Mutating a minibinder against a C40 family peptidase

The target is a C40 family peptidase from Acidobacteriota, possibly just one domain of it: MIELYKRFLGLPYTWGGTSSFGYDCSGFTQMLVRRGGVQMPRDAQPQADWEGQQKVEKSGLQSGDLLYFGASAKKITHTGFYIGNGEFIHSTTSDMPVIQISRLDDEKWTKLLVGCRRWKR

The starting binder has 70 residues, forming two helices joined by a loop: SPDDDEKEEMLEILLDILKILEKQMRMFMKEAEKAKKKKGGKKGPKPEKLPRRLRKTYNRIRRIMRRIFQ

Here is the predicted structure of the unmutated complex.
């Protein structure tokens, strides 16, 4: 446990290109939780509707929970990975998927948040 | 202990994200070099801003990882 932690802190950052690598928003969340042994549906709406995730309230969010955004709970268009302290990591679904960190209290995201889910057992 | 297992899982997830960010930064550096070589390709993305934003995200994730183990 501690030895694995020490290895992660020593991981070097490098420049230089190999194959490009990108995910849309729900492919990104699917890939992340697969590390924890969970196989979620591919698309954001099915992920949010999936019985394998527990519904949680925004006030009870924990790091690792998933956020679902859209016009309503039935029209989900985006998802992200909550990392605590009002922040989440997500891959945009625009023409150039880019990993970024956003704040949940930014008005854009506050207005669109329609679901919070917990995939951890 | 259960707390150590949860910390390890989060670190592995964050490490996967760092690997993706590194690949994205490499890809955008390649795209920036291509844009420099194209004649008249002036309406493309702003290549300097994207690698800089990705680097900030990368450094932020590393800082979060350090906090988990403080």
């Amino acid at each position: 446990m501690i030895e694995l932690y020490k290895r992660f802190l020593g991981l070097p950052y490098t420049w230089g290109g190999t194959s490009s690598f990108g995910y849309d928003c729900s492919g990104f969340t699917q890939m992340l939780v697969r590390r924890g042994g969970v196989q979620m549906p591919r698309d954001a709406q099915p992920q949010a509707d999936w019985e394998g995730q527990q519904k949680v309230e925004k006030s009870g969010l924990q790091s690792g929970d998933l956020l679902y955004f859209g016009a309503s709970a039935k029209k989900i268009t985006h998802t992200g990975f909550y990392i605590g302290n009002g922040e989440f990591i997500h891959s945009t679904t625009s023409d150039m998927p880019v990993i970024q960190i956003s704040r949940l209290d930014d008005e854009k995201w506050t207005k669109l948040l329609v679901g919070c889910r917990r995939w951890k057992r | 202990s259960p707390d150590d297992d949860e910390k390890e899982e989060m670190l592995e997830i964050l490490l996967d994200i760092l690997k993706i960010l590194e690949k994205q930064m490499r890809m955008f550096m390649k795209e920036a070099e291509k844009a420099k070589k194209k004649k008249g390709g002036k309406k493309g993305p702003k290549p300097e801003k994207l690698p800089r934003r990705l680097r900030k995200t990368y450094n932020r994730i590393r800082r979060i990882m350090r906090r988990i183990f403080q």

The site is largely hydrophobic. The binder's first helix lies against target Phe28, Leu32, Phe81, Ile89 and Trp119, with Arg35 offering a positive charge, and continues past Tyr23 to the target loop running from Met96 to Ile99. The second helix meets target strand residues, including Ile83, Glu87 and Ile101. Every structure and outcome here is computed, and none comes from a bench experiment. Mutations always refer to the binder, and each variant is built on, and compared with, the best design so far.

Start with Arg66Ile, near the end of the second helix, where the arginine has no consistent contact with the target. With this mutation engineered in, the target is predicted to find the binder a looser partner, so Arg66 stays. The variant cannot be placed reliably on the target, and the contacts offer no explanation.

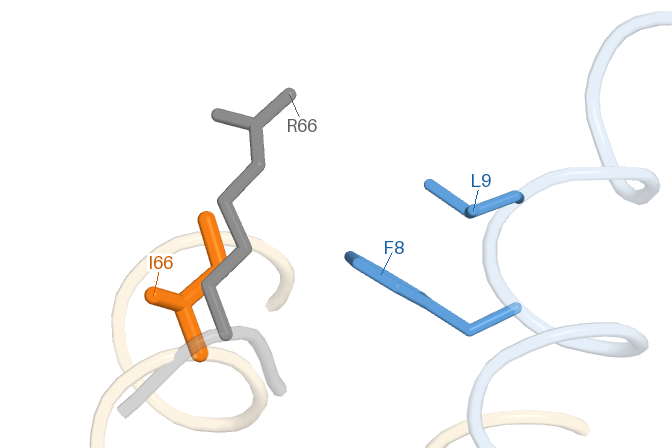
Arg66Ile near target Phe8 and Leu9, with the old side chain gray, the new one orange and target residues blue, as in all the close-ups. Throughout, dashed lines are the polar contacts of just the one model drawn; a bond that most other predictions lack is treated as absent in the text.

Next is Ile20Leu/Gly41Lys/Arg53Ile. Ile20, in the first helix, rests on target Tyr23 and Ile99, Gly41 is in the loop with no lasting contact, and Arg53, in the second helix, only grazes target Gln100. This variant is modelled as a better binder and becomes the best design so far. Leu20 keeps the old partners and adds target Phe28 and Met31, Ile53 settles on target Met96, and Lys41 remains free. The binder shifts, taking its Ile17 off target Ile99. Extra hydrophobic contact is a plausible cause, but no single mutation can be credited.

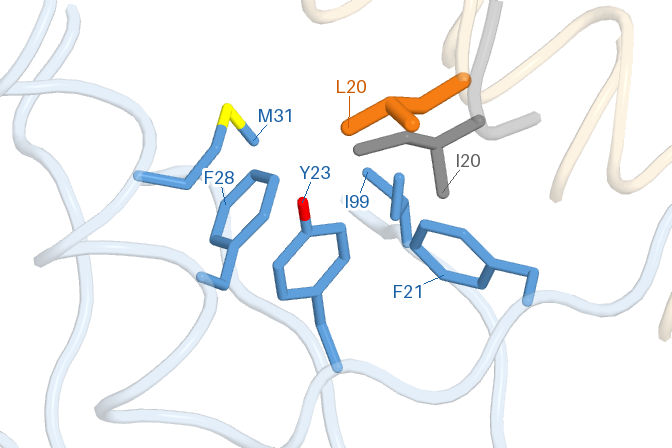
Ile20Leu with target Phe21, Tyr23, Phe28, Met31 and Ile99.

Asp16Phe replaces a first-helix residue that forms a salt bridge with target Arg35. With it, the binder is predicted to hold the target more firmly, and the mutation is kept. Phe16 lies against target Met31, Leu32 and Arg35, while binder Glu12 and Ile13 stop packing on that arginine as the pose adjusts. An aromatic ring can cover both hydrophobic neighbors and the long arginine side chain, which seems worth more here than the charge pair.

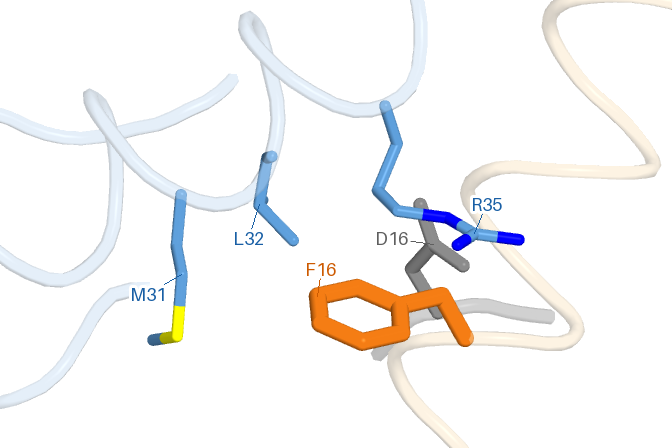
Asp16Phe with target Met31, Leu32 and Arg35, the old binder overlaid on the new pose.

Further along that helix comes Gln24Leu. The glutamine hydrogen-bonds to the backbone of target Pro97 and Ile99 and also leans on Ile99. The target is expected to find this version a much looser partner, and it is dropped. No trustworthy pose emerges. Leucine is similar in size but its side chain cannot hydrogen-bond, so it probably leaves the loop's backbone groups covered and unpartnered.

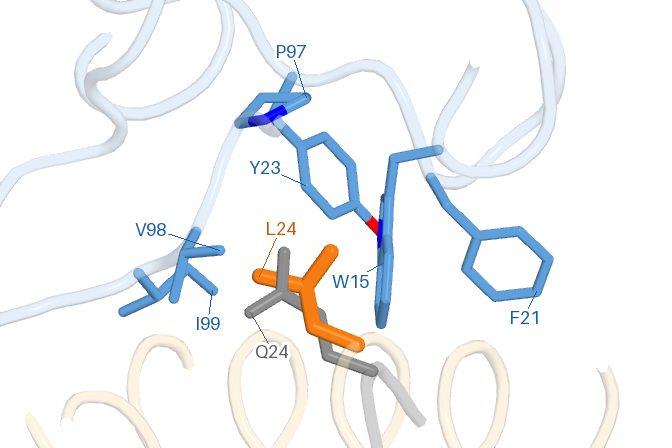
Gln24Leu with target Tyr23, Pro97, Val98 and Ile99, the variant overlaid on the earlier pose.

Glu12Gln neutralizes a first-helix residue that by now has its own salt bridge to target Arg35. The variant is predicted to be about as good a binder as the best design so far, which keeps Glu12. The pose moves and Gln12 finds no regular partner. The bridge apparently contributes little, as is common for charge pairs exposed to water.

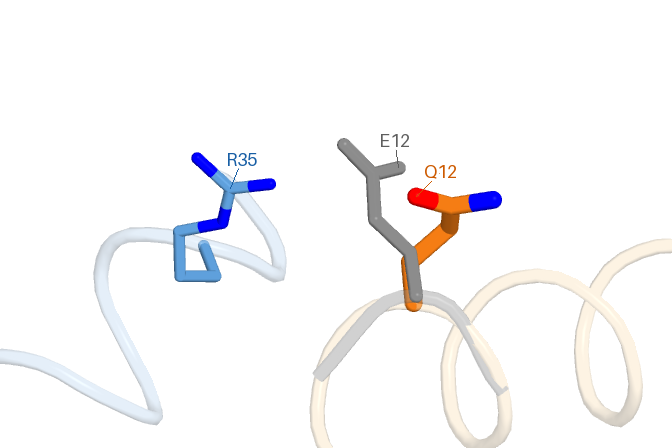
Glu12Gln with target Arg35, the old binder overlaid on the new pose.

Glu31Met sits late in the first helix, where the glutamate just brushes target Arg7. With this mutation, the binder grips the target more firmly in the model, and it is carried forward. The binder repositions and its Met31 meets target Trp15 and Phe21. A flexible nonpolar side chain likely suits these aromatic loop residues better than a carboxylate does.

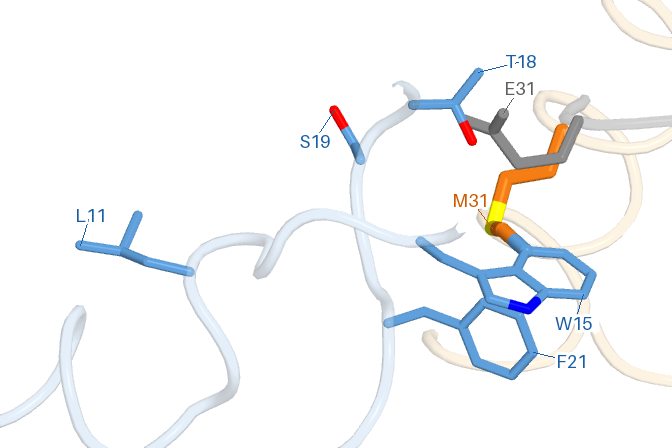
Glu31Met with target Leu11, Trp15, Thr18, Ser19 and Phe21.

A turn later, Lys34Glu reverses the charge of a residue with no persistent target contact. The prediction is that the target finds this a looser partner, so the lysine is retained. The pose changes, but Glu34 has no persistent contact either, which leaves the loss unexplained.

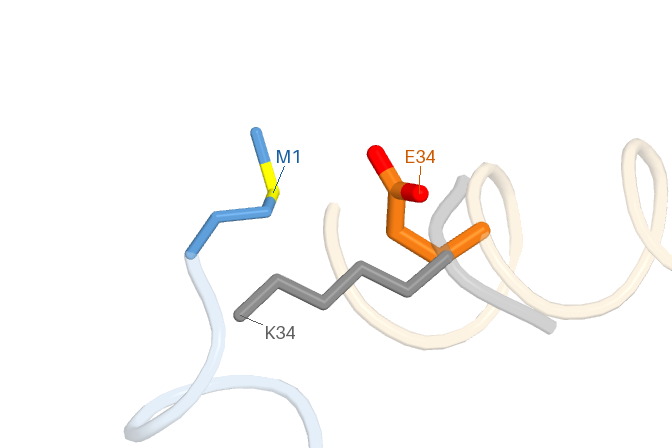
Lys34Glu near target Met1, the old binder overlaid on the new pose.

Ile17Met alters the middle of the first helix, where the isoleucine sits against target Leu32 and Ile89. This variant is computed to be a far worse binder and is set aside. It has no dependable pose. Both side chains are hydrophobic, so shape is the likely issue: a compact, branched isoleucine may fill this spot in a way that the longer, floppier methionine cannot.

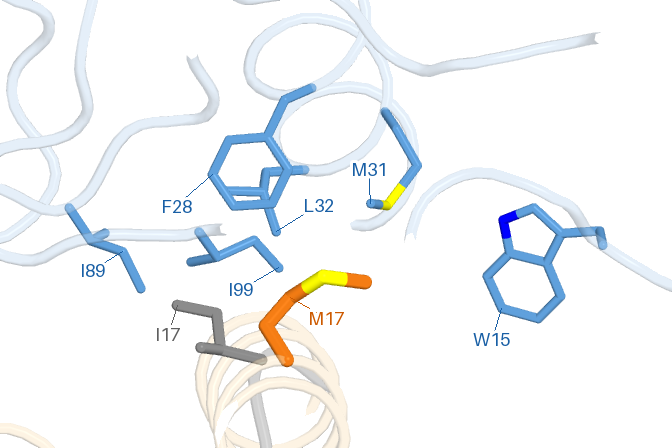
Ile17Met with target Phe28, Met31, Leu32, Ile89 and Ile99.

Glu6Lys flips a charge near the start of the first helix, at a position with no stable target contact. With it, the binder is expected to hold the target about as firmly as before, and Glu6 stays. In a shifted pose, Lys6 skims target Lys120 while binder Glu9 forms a salt bridge with that same lysine. This edge of the interface seems to tolerate either charge.

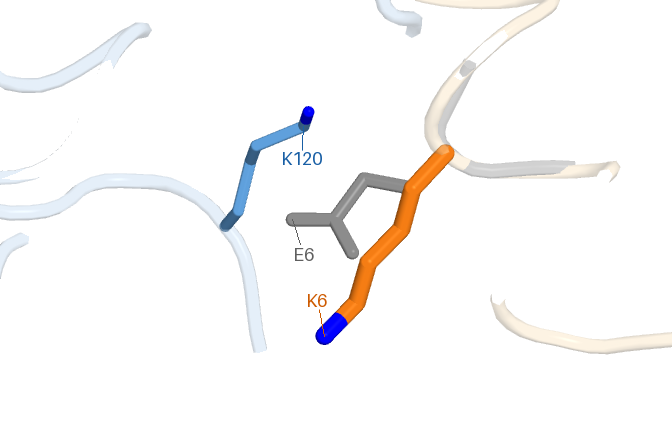
Glu6Lys with target Lys120, the old binder overlaid on the new pose.

Back on the second helix, Ile64Val trims one carbon from the residue resting on target Ile83. The target is predicted to find the result a far looser partner, and it is not kept. Val64 no longer holds contact with the target. The binder moves, its Met31 picking up target Met96 and its Gln24 losing its packing on target Val98. Valine is probably too short to reach Ile83, and losing that support may unsettle distant parts of the interface.

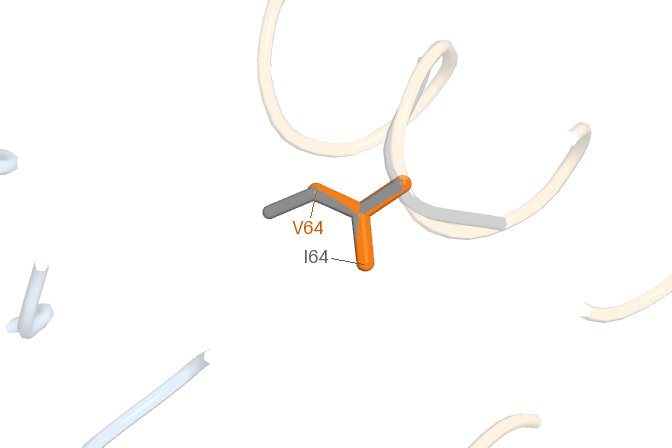
Ile64Val, the old binder overlaid on the new pose, with no target residue close enough to draw.

Met27Glu changes a first-helix residue that lies on target Phe21. The variant is modelled as a worse binder than the best design so far, so the methionine remains. Glu27 still touches Phe21, but the pose shifts and binder Glu9 comes off target Trp119. A carboxylate is costly to pull out of water, and a phenyl ring presumably gives it little in return.

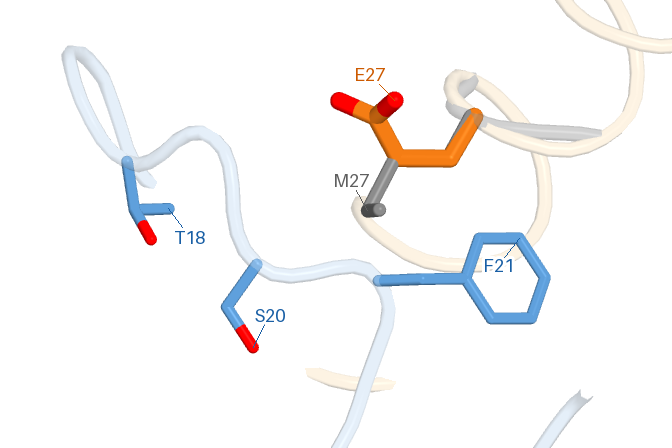
Met27Glu with target Thr18, Ser20 and Phe21, the old binder overlaid on the new pose.

Leu54Phe enlarges the second-helix residue that contacts target Val98. With it, the binder's predicted hold on the target is less firm, and Leu54 is kept. Phe54 still meets Val98, and binder Ile17 even gains target Phe28 as the pose changes. The contacts do not account for the loss, though the rigid ring may fit less well than leucine.

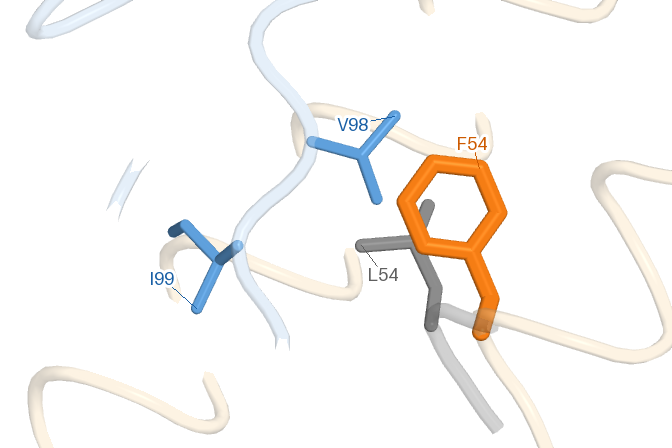
Leu54Phe with target Val98 and Ile99.

Glu9Met is early in the first helix, where the glutamate lies against target Gly36 and Trp119. The target is expected to find this a tighter partner, making it the new best design so far. Met9 keeps both contacts and adds target Arg121. In the adjusted pose, binder Glu6 forms a salt bridge with Arg121, and binder Glu8 hydrogen-bonds to the backbone of target Met1 and rests on target Leu4. Methionine probably complements the tryptophan better than an acid does, and the neighbors' new contacts may help too.

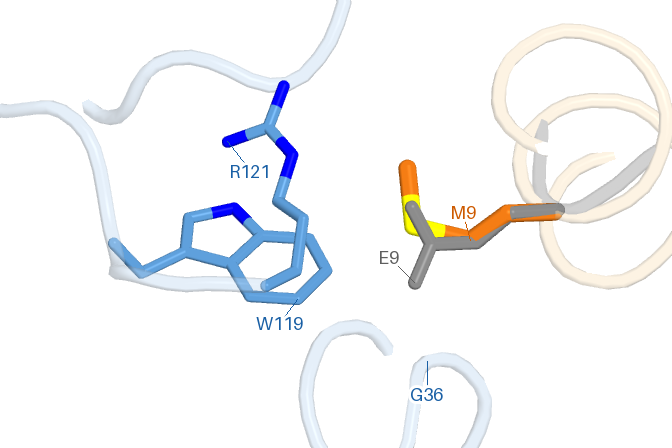
Glu9Met with target Gly36, Trp119 and Arg121, the old binder overlaid on the new pose.

Ile64Leu revisits the residue on target Ile83, this time keeping its size and moving its branch. The variant is computed to be roughly as good a binder, and the isoleucine stays. Leu64 keeps the Ile83 contact, although binder Arg26 and Met27 lose their packing on target Gly17 and Thr18, respectively. Taken with the valine result, this suggests that reach matters more here than branching.

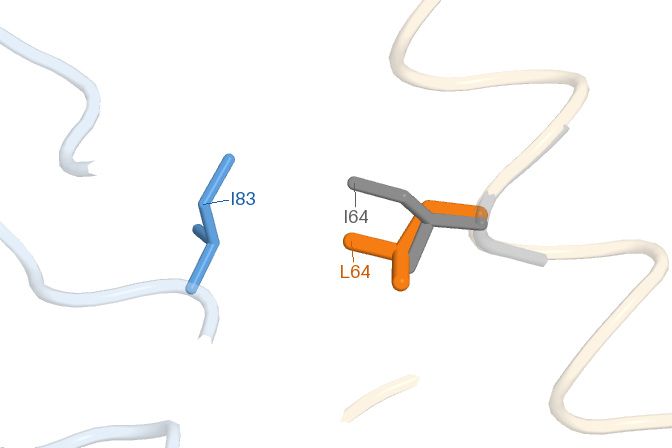
Ile64Leu with target Ile83.

In Lys34Glu/Lys43Leu/Leu54Ser, neither Lys34 in the first helix nor Lys43 in the loop has a steady partner, while Leu54 lies on target Val98. With these mutations, the binder is predicted to hold the target far less firmly, and none is adopted. The model finds no convincing pose. Lys34Glu was already unfavorable alone, and a small polar serine would probably leave Val98 uncovered, but the blame cannot be divided from this variant.

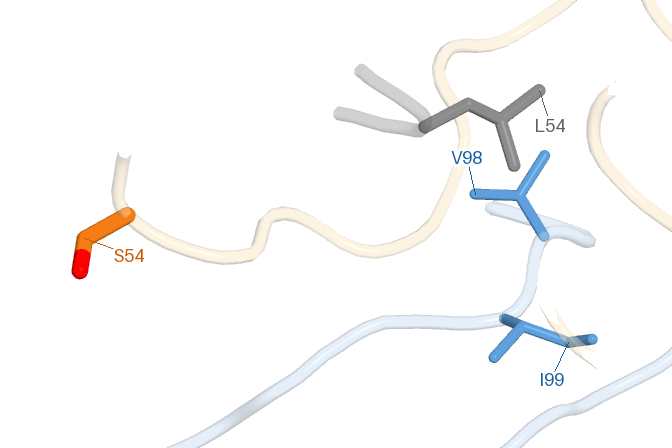
Leu54Ser with target Val98 and Ile99, the variant overlaid on the earlier pose.

Ile13Glu/Arg26Asn/Lys30Ile falls entirely in the first helix. Ile13 nestles among target Leu32, Arg35, Phe81 and Trp119. Arg26 lies along target Trp15, Gly16 and Gly17 and hydrogen-bonds to the Gly16 backbone, while Lys30 lightly touches target Gly17 and Thr18. The target is predicted to find this a much looser partner, and it is discarded. Its placement is uncertain. Burying a charge at position 13 is a natural suspect, but the shorter Asn26 may also fail to reach its loop, and none of these mutations was tested alone.

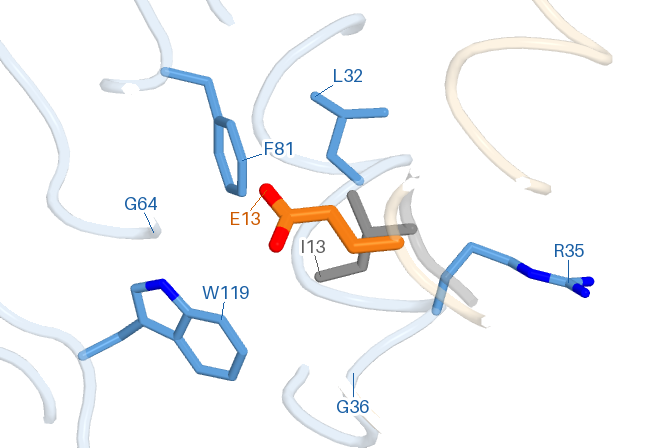
Ile13Glu with target Leu32, Arg35, Phe81 and Trp119, the variant overlaid on the earlier pose.

The best design overall carries Glu9Met/Asp16Phe/Ile20Leu/Glu31Met/Gly41Lys/Arg53Ile. It is predicted to bind far better than the starting design, with a confidently modelled interface. Its sequence is: SPDDDEKEMMLEILLFILKLLEKQMRMFMKMAEKAKKKKGKKKGPKPEKLPRILRKTYNRIRRIMRRIFQ

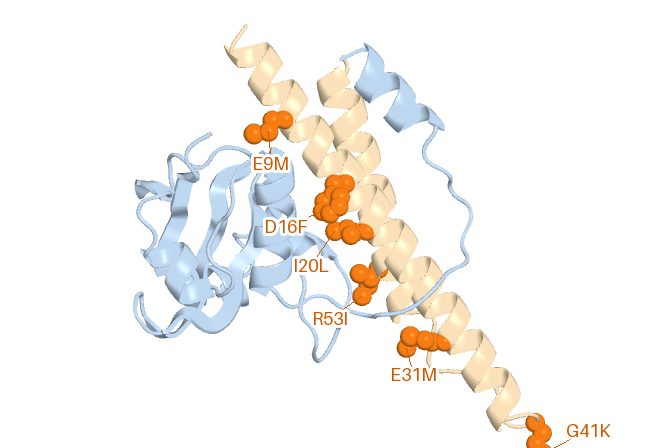
The final complex, with the target pale blue, the binder pale orange and the side chains that differ from the start as orange spheres.

For this target, the predictions favor a broad nonpolar face on the binder's first helix: methionine at 9 against target Trp119, phenylalanine at 16 over target Met31, Leu32 and Arg35, isoleucine at 17 on target Leu32 and Ile89, and methionines at 27 and 31 on target Phe21. Binder Ile13 and Leu20 belong to this face too, though neither was tested on its own. The polar residue most clearly worth keeping is binder Gln24, which hydrogen-bonds to the backbone of the target loop at Ile99.

On the second helix, they favor leucine at 54 on target Val98, and isoleucine or leucine at 64 to reach target Ile83. Binder Ile53 adds contact with target Met96 and Val98, with its separate benefit unknown. Binder Lys34 and Arg66 are also better left alone, and in the final model Arg66 joins binder Arg62, Met65 and Phe69 around target Phe8.

The predictions argue against acids facing the target's aromatic residues, against giving up the hydrogen bonding at 24, and against assuming that hydrophobic side chains are interchangeable, since Met17, Phe54 and Val64 in the binder all fare poorly. The charges at binder positions 6 and 12 appear to matter much less than well-fitted packing.